# Minibinder design against a bacterial YceI-like protein

The target is a bacterial protein with a lipid/polyisoprenoid-binding YceI-like domain, and the binder is a 79-residue minibinder.

Target sequence: MAKYTIFILLLLLSTPHFAFSESKLEIDVSLSPAGSYKATTTEVNGSAYKTADGVAAENIIVNFKNLKTGIGLRDKHTRDRLAVDKYPSAKLVKAIGKNGKGEAQIDVRGKKIKVKGTYKIEGDKLTAEFPIEISTLDIKDVRYMGVGVKDTVTVHITVPLEAKRTAKK

Starting binder sequence: NNFVDYDDLTVDEVLRLLRDRRIRRRFRRFLRENYPQFDLDDDDDDDDDDEASIRRLFRLIYFNPEGDRAFREFLRLIR

Structure prediction before any mutation:
Amino acid sequence: MAKYTIFILLLLLSTPHFAFSESKLEIDVSLSPAGSYKATTTEVNGSAYKTADGVAAENIIVNFKNLKTGIGLRDKHTRDRLAVDKYPSAKLVKAIGKNGKGEAQIDVRGKKIKVKGTYKIEGDKLTAEFPIEISTLDIKDVRYMGVGVKDTVTVHITVPLEAKRTAKK
Amino acid sequence: NNFVDYDDLTVDEVLRLLRDRRIRRRFRRFLRENYPQFDLDDDDDDDDDDEASIRRLFRLIYFNPEGDRAFREFLRLIR
Repeated sequence: MAKYTIFILLLLLSTPHFAFSESKLEIDVSLSPAGSYKATTTEVNGSAYKTADGVAAENIIVNFKNLKTGIGLRDKHTRDRLAVDKYPSAKLVKAIGKNGKGEAQIDVRGKKIKVKGTYKIEGDKLTAEFPIEISTLDIKDVRYMGVGVKDTVTVHITVPLEAKRTAKK
Repeated sequence: NNFVDYDDLTVDEVLRLLRDRRIRRRFRRFLRENYPQFDLDDDDDDDDDDEASIRRLFRLIYFNPEGDRAFREFLRLIR
């Protein structure tokens, strides 16, 4: 009797993860002279969609309030450098992609920048990767006690991929 | 009259605390007693090079989750 109860609970725990967001953003930060860390959030809203020639997206919103790096002091420092109190989110305004390559206009830290990168489709998800030079965001000298942040960071973003742009109705 | 909020410190506030040689000595002692895995060298407490000592402790806090946790625990004990 008790063994069946435990077995049933394990079956419920092993069900596919179907009720939560799979969207995320990860920022790979490289350090000088060595080392790296990731800043991550799952507060990503919006999706990409298939087009006749490839993929596109508009108005994907990333909220930085809960951006994490694995270290509390560093989390706060990262949010301060992104000026999250003034610019709590970043926005992918529009993006287009074809043959695994793409470009986008994004708003981050009050700056409008264009980025180029790559993407891949994995089932019903699209993952894109693109570099950003943090100097273009007016993020100043991020060097503390002989360790600096390299200017180029790599962004990975995963969003749902819809078969067609959903009509509003 | 200490207004140090250990959960809300900025990097500059942490560095300011670490510039206090007494704070560094107490923190190193706390680490030796409670976090022996860091294998701190006792001789660093008497080092004339404040900058090197500050750098080592700051790197422990900023790049090591255990170091960050240890510093927050230490600050709670000395309030």

The site on the target includes a helical stretch from Gly72 to His77, preceded by Gly70 and Ile71, and two loop segments, Leu31 to Ala34 and Tyr144 to Val149. The starting binder faces it with helices 1, 4 and 5 and nearby loops.

All structures and binding effects described here are computed, and confirming them would take experiments. Each variant is built on the baseline, the best design so far, and compared with it.

## 1. N64L

Binder Asn64 lies in the loop before helix 5 and only grazes target Ile71. Per the model, N64L probably leaves recognition of the target intact, and the baseline stays.

Leucine is just as marginal against Ile71, although binder Arg59 now packs on target Val147. The position seems too peripheral for a hydrophobic side chain to bury much surface.

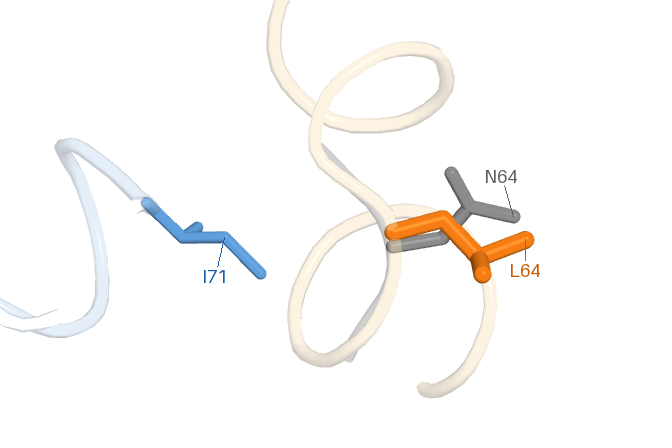
Binder change N64L beside target Ile71, with the old side chain in gray, the new one in orange and the target in blue. These views use one predicted model apiece and draw its polar contacts as dashes; the description keeps to bonds found in a majority of the models.

## 2. R59K

Binder Arg59, in helix 4, brushes target Met145, Gly146 and Val147. Following R59K, the binder is predicted to bind about as strongly as before, so the change is not kept.

Lysine still skims Met145 and Val147, and binder Arg55 gains a hydrogen bond to the Met145 backbone. Exchanging one long, positive side chain for another probably matters little where contact is so light.

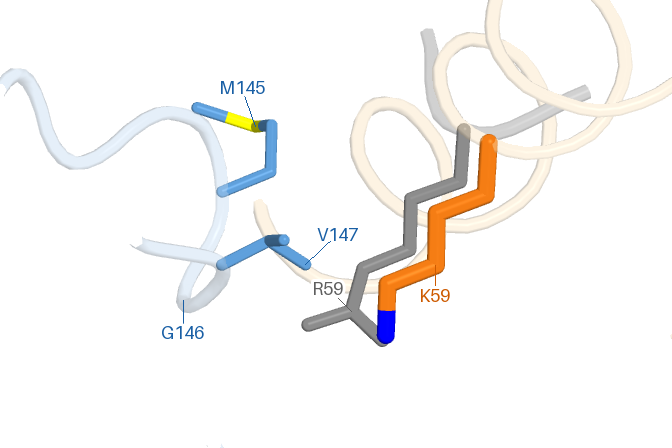
Binder change R59K with target Met145, Gly146 and Val147.

## 3. L15Q

Binder Leu15, in helix 1, packs against target Tyr144 and Met145. The modelled L15Q complex is about as tight as the baseline complex, and leucine stays.

Glutamine keeps both contacts and hydrogen-bonds to Tyr144, as do the backbones of binder Val11 and Asp12. The new bonds may only repay the cost of taking a polar amide out of water.

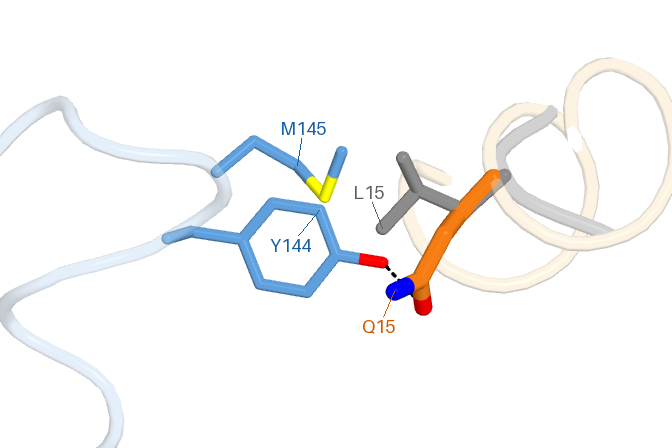
Binder change L15Q with target Tyr144 and Met145.

## 4. I54V + F58N

Both binder positions are in helix 4, where Ile54 rests on target Met145 and Phe58 on Tyr144 and Met145. With I54V + F58N applied, predicted binding is roughly maintained, and the baseline is unchanged.

Val54 has no stable contact with the target, while Asn58 packs on Met145 and hydrogen-bonds to Tyr144. Binder Tyr6 gains packing on target Gly72 and a hydrogen bond to the Leu73 backbone, and the backbone of binder Leu9 bonds to target Lys76. Binder Leu15 and Tyr62 lose their packing on target Tyr144 and Leu73, respectively. Polar gains plausibly offset lost packing, but the two changes cannot be judged separately.

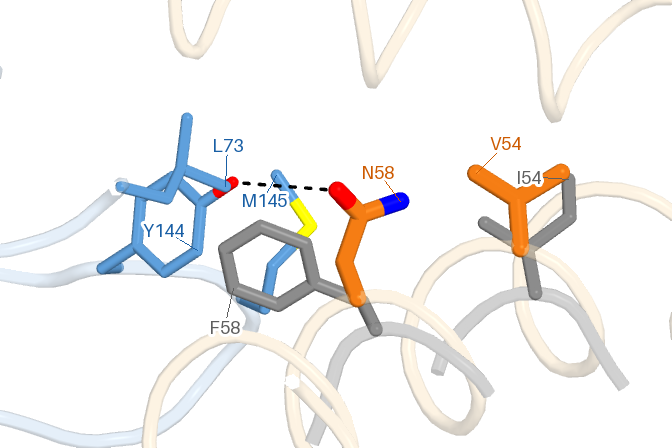
Binder changes I54V + F58N with target Leu73, Tyr144 and Met145.

## 5. L9F

Binder Leu9, in the loop before helix 1, makes only glancing contact with target Leu73 and Lys76. Per the model, L9F probably has little effect on recognition, and it is not adopted.

The ring stays at the fringe of the same residues, while binder Glu51 picks up packing on target Met145. In this arrangement there seems to be room for the extra bulk, but little for it to grip.

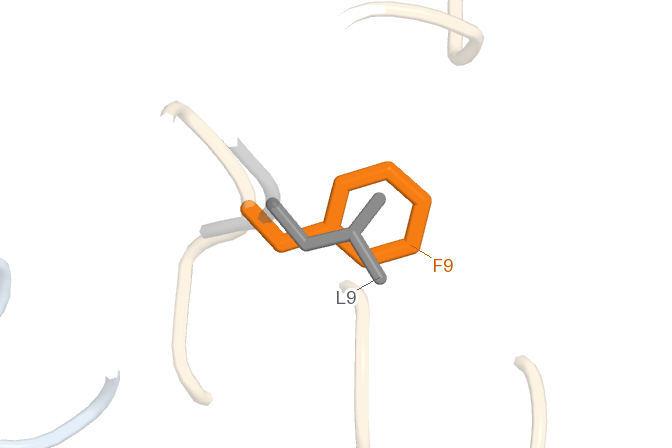
Binder change L9F, with no target residue near enough to be drawn.

## 6. F58Y

Binder Phe58 presents its ring from helix 4 to target Tyr144 and Met145. Following F58Y, the binder is predicted to bind more strongly, and this variant becomes the baseline.

Tyrosine keeps the same packing partners. Elsewhere, binder Tyr6 settles on target Gly72 and hydrogen-bonds to the Gly72 and Leu73 backbones. Binder Val11 loses its packing on target Leu73, and binder Tyr62 its hydrogen bond to target His77. The added hydroxyl has no evident partner on the target, so the gain may come from a small shift in how the binder sits.

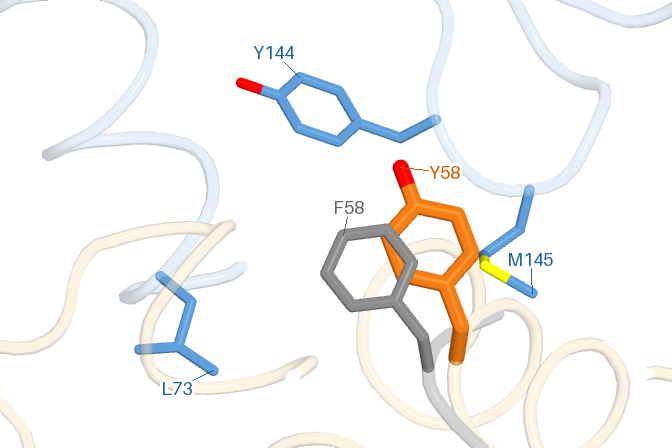
Binder change F58Y with target Leu73, Tyr144 and Met145.

## 7. L9F

In the F58Y baseline, binder Leu9 packs directly on target Leu73. The complex with the L9F variant is predicted to be far less tight than the baseline complex, so leucine stays.

No reliable binding arrangement emerges, leaving no new contacts to inspect. The same change is neutral in variant 5, where position 9 hardly reaches the target. Now that it sits against Leu73, a rigid ring may no longer fit.

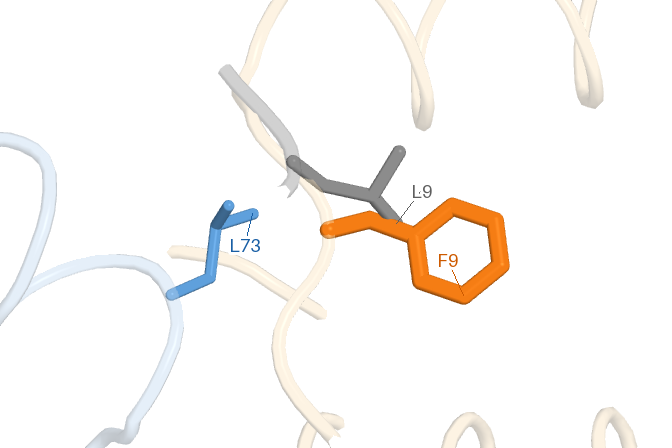
Binder change L9F with target Leu73.

## 8. E51I + Y62M

In binder helix 4, Glu51 lightly touches target Met145, while Tyr62 packs on target Leu73 and Arg74 and makes a backbone hydrogen bond to Arg74. With E51I + Y62M applied, binding is expected to be sharply reduced, and both changes are dropped.

The binder cannot be placed on the target with confidence. Replacing a well-packed ring with flexible methionine is a plausible cause, but swapping a charge for a branched hydrophobic group at position 51 could also contribute.

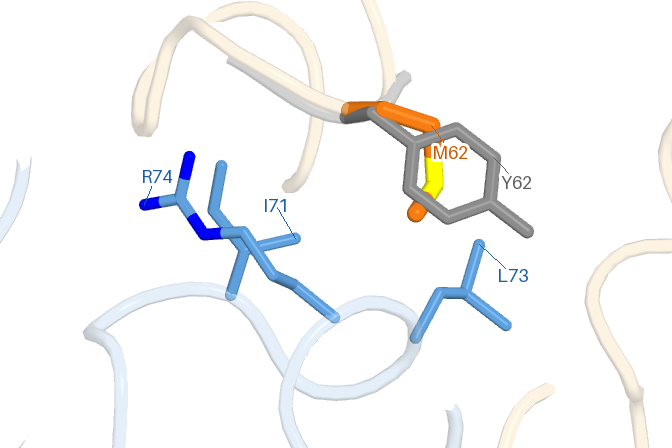
Binder change Y62M with target Ile71, Leu73 and Arg74.

## 9. L9W

Binder Leu9 again starts out against target Leu73. Per the model, L9W probably impairs recognition severely, and the baseline stands.

The prediction settles on no convincing complex. Tryptophan is larger still than phenylalanine, so the result supports the inference that position 9 has little spare room once Tyr58 is present.

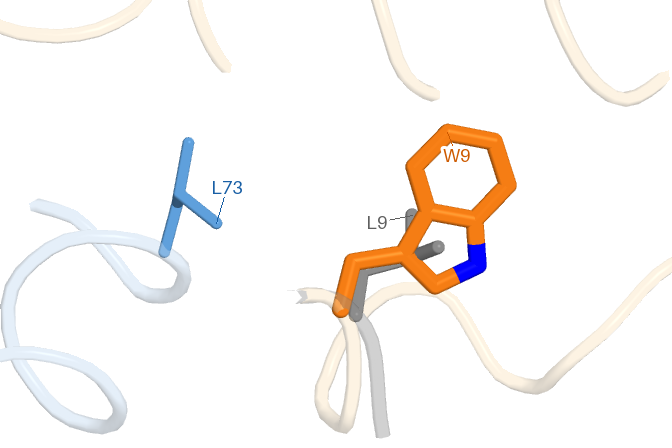
Binder change L9W with target Leu73.

## 10. Y62F

Binder Tyr62 lies against Leu73 and Arg74 of the target helix, with a backbone hydrogen bond to Arg74. Following Y62F, predicted binding is stronger, and the change joins F58Y in the baseline.

Phenylalanine retains the Leu73 packing and the backbone bond, though it no longer packs on Arg74 in this model. The tyrosine's hydrogen bond to target His77 has already disappeared with F58Y. Removing a hydroxyl that lacks a target partner may make the ring cheaper to bury.

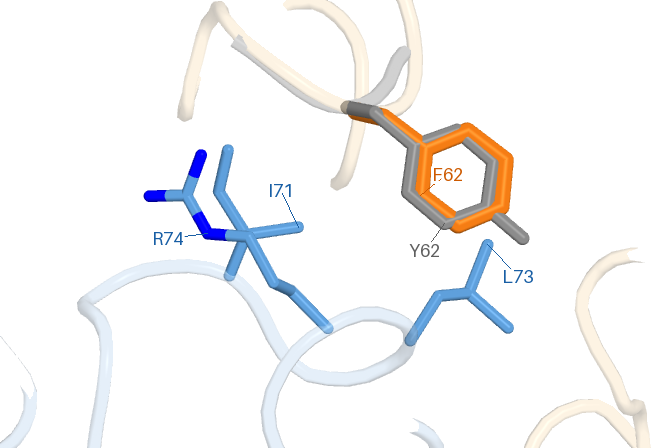
Binder change Y62F with target Ile71, Leu73 and Arg74.

## 11. R55A + D68W

Binder Arg55, in helix 4, packs on target Met145. Binder Asp68, in helix 5, contacts target Ile71 and hydrogen-bonds to the Gly72 backbone. The R55A + D68W complex is computed to be tighter than the baseline complex, and both changes are carried forward.

Ala55 packs on target Tyr144 and Met145, while Trp68 gives up the hydrogen bond and covers Ile71 and Leu73. Binder Val11, Ile54 and Tyr58 gain packing on target Leu73, Tyr144 and Val147, respectively, and binder Tyr6 loses contacts with Gly72 and Leu73. Alanine may let helix 4 approach more closely while tryptophan buries hydrophobic surface, but neither change is tested alone.

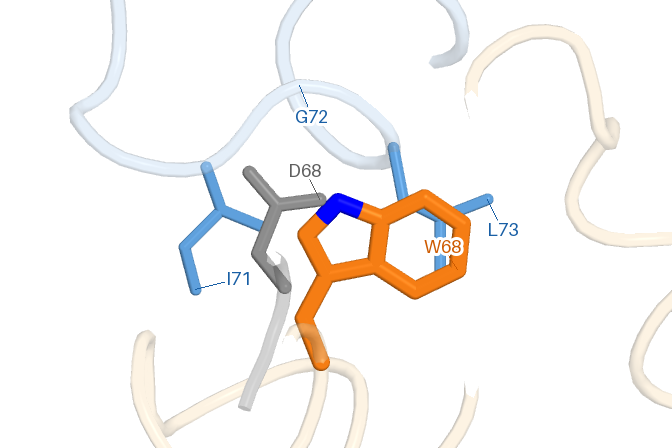
Binder change D68W with target Ile71, Gly72 and Leu73.

## 12. L15V

Binder Leu15 now packs on target Tyr144 alone. With L15V applied, predicted binding is greatly reduced, and leucine is retained.

Valine touches both Tyr144 and Met145, but its neighbors rearrange. Binder Ile54 and Ala55 lose Tyr144, and Glu51 loses Met145. Binder Val11 gains Tyr144, while Ile54 and Tyr58 gain Met145. These exchanges do not clearly explain so large a drop. Since glutamine is tolerated on the starting design, the problem may be valine's shorter reach or its branching next to the backbone, which suits helices less well.

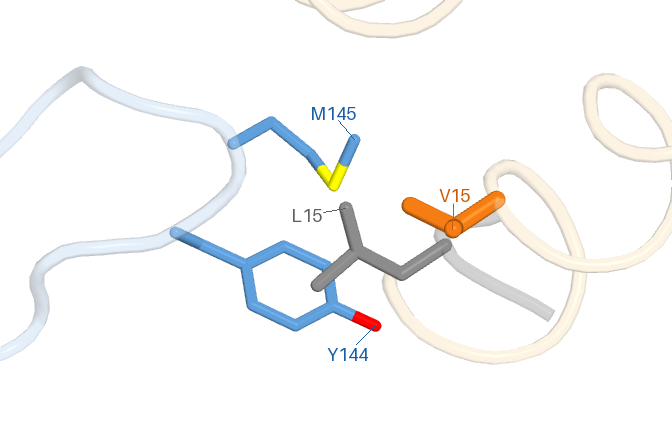
Binder change L15V with target Tyr144 and Met145.

## 13. F63Q

Binder Phe63, in the loop after helix 4, packs on target Leu31, Ser32, Pro33, Val147 and Gly148. Per the model, F63Q probably weakens recognition drastically, so it is discarded.

No dependable placement of the binder is found. The phenyl ring bridges two target loops, and a flexible, polar glutamine probably cannot fill that largely nonpolar space.

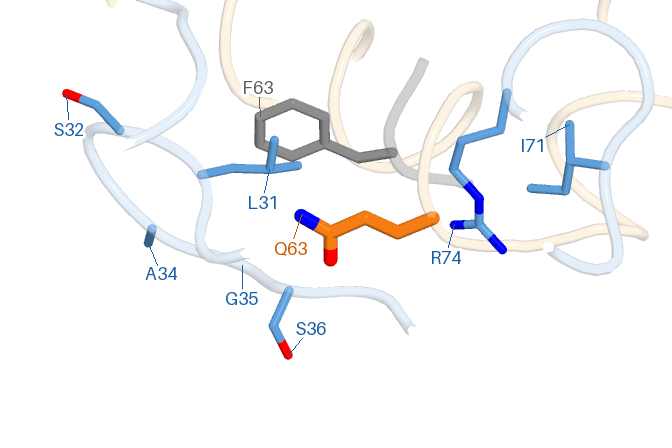
Binder change F63Q with target Leu31, Ser32, Ala34, Gly35, Ser36, Ile71 and Arg74.

## 14. V11P + R59Q

Binder Val11, in helix 1, packs on target Leu73 and His77, and binder Arg59 now lies against target Pro33 and Val147. Following V11P + R59Q, the binder is predicted to bind much more weakly, and the baseline holds.

The modelled complex is too uncertain to read contacts from. Proline restricts the backbone and lacks an amide hydrogen, which could disturb helix 1, while glutamine removes the length and charge of Arg59. Either could be responsible.

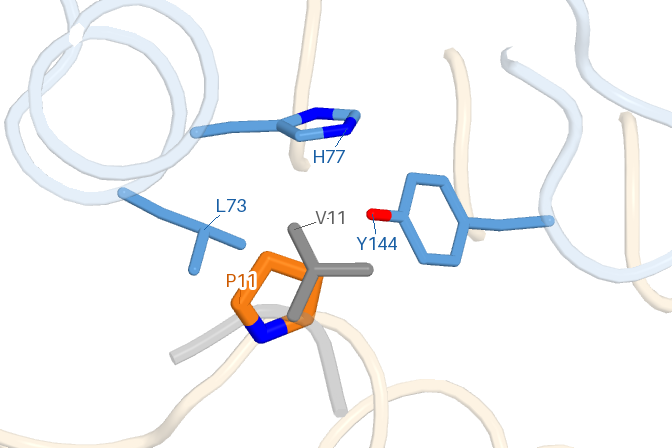
Binder change V11P with target Leu73, His77 and Tyr144.

## 15. V11P + P65R

Binder Val11 contacts target Leu73 and His77, and binder Pro65, in helix 5, rests on target Ile71. The V11P + P65R complex is predicted to be far weaker than the baseline complex, and neither change is kept.

Again, no trustworthy arrangement results. V11P is common to this variant and the previous one, making it a suspect, though it is never isolated. Placing a charged arginine against hydrophobic Ile71 could be costly too.

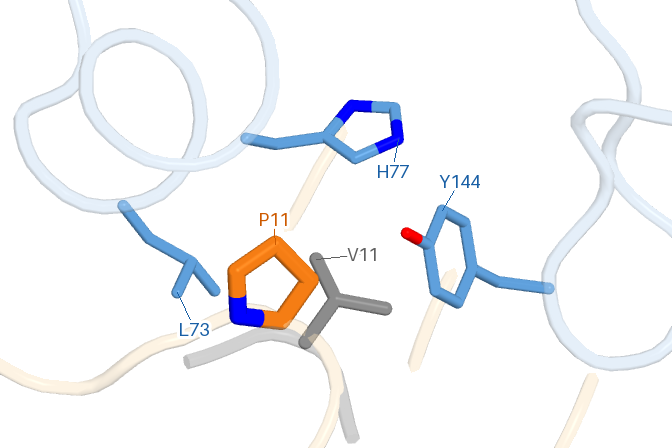
Binder change V11P with target Leu73, His77 and Tyr144.

## The resulting design

The best design is variant 11, carrying R55A + F58Y + Y62F + D68W. It is predicted to bind far better than the starting design, with a confidently modelled interface.

Final binder sequence: NNFVDYDDLTVDEVLRLLRDRRIRRRFRRFLRENYPQFDLDDDDDDDDDDEASIARLYRLIFFNPEGWRAFREFLRLIR

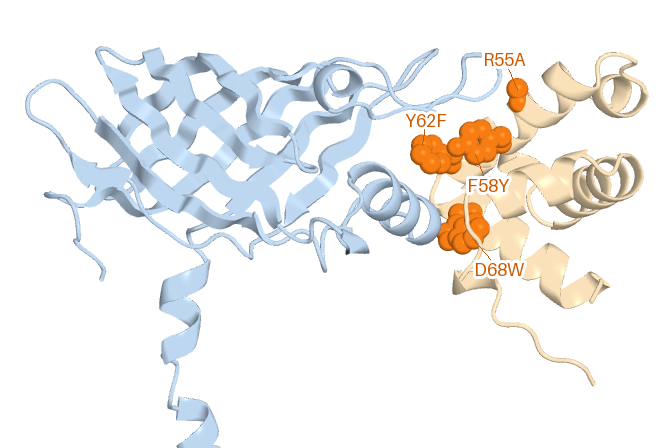
The whole final complex, with the target in pale blue, the binder in pale orange and side chains that differ from the start as orange spheres.

## What this target wants from a binder

The predictions favor a mostly hydrophobic face with well-placed aromatic rings. Binder Phe63 spans the target loops at Leu31 to Pro33 and Val147 to Gly148. Beside it, binder Phe62 packs on target Leu31, Arg74, His77 and Val149 in the final model and keeps its backbone hydrogen bond to Arg74. Phenylalanine is preferred to tyrosine at position 62, whereas tyrosine is preferred at 58, against target Tyr144 and Val147.

Around target Tyr144 and Met145, the favored design places aliphatic Leu15 and Ile54, small Ala55, and Glu51, which hydrogen-bonds to Tyr144. Target Ile71 and Leu73 are covered by nonpolar binder residues Val11, Val14, Pro65 and Trp68. The support for Ala55 and Trp68 applies to them as a pair.

The predictions argue against glutamine at binder position 63, valine at 15 and large aromatics at 9 once Tyr58 is present. Proline at 11 and methionine at 62 are also suspect, though each appears only alongside another change. Extra hydrophobic bulk at the rim, as at position 64, brings no predicted gain, and a change tolerated on one baseline needs rechecking on the next.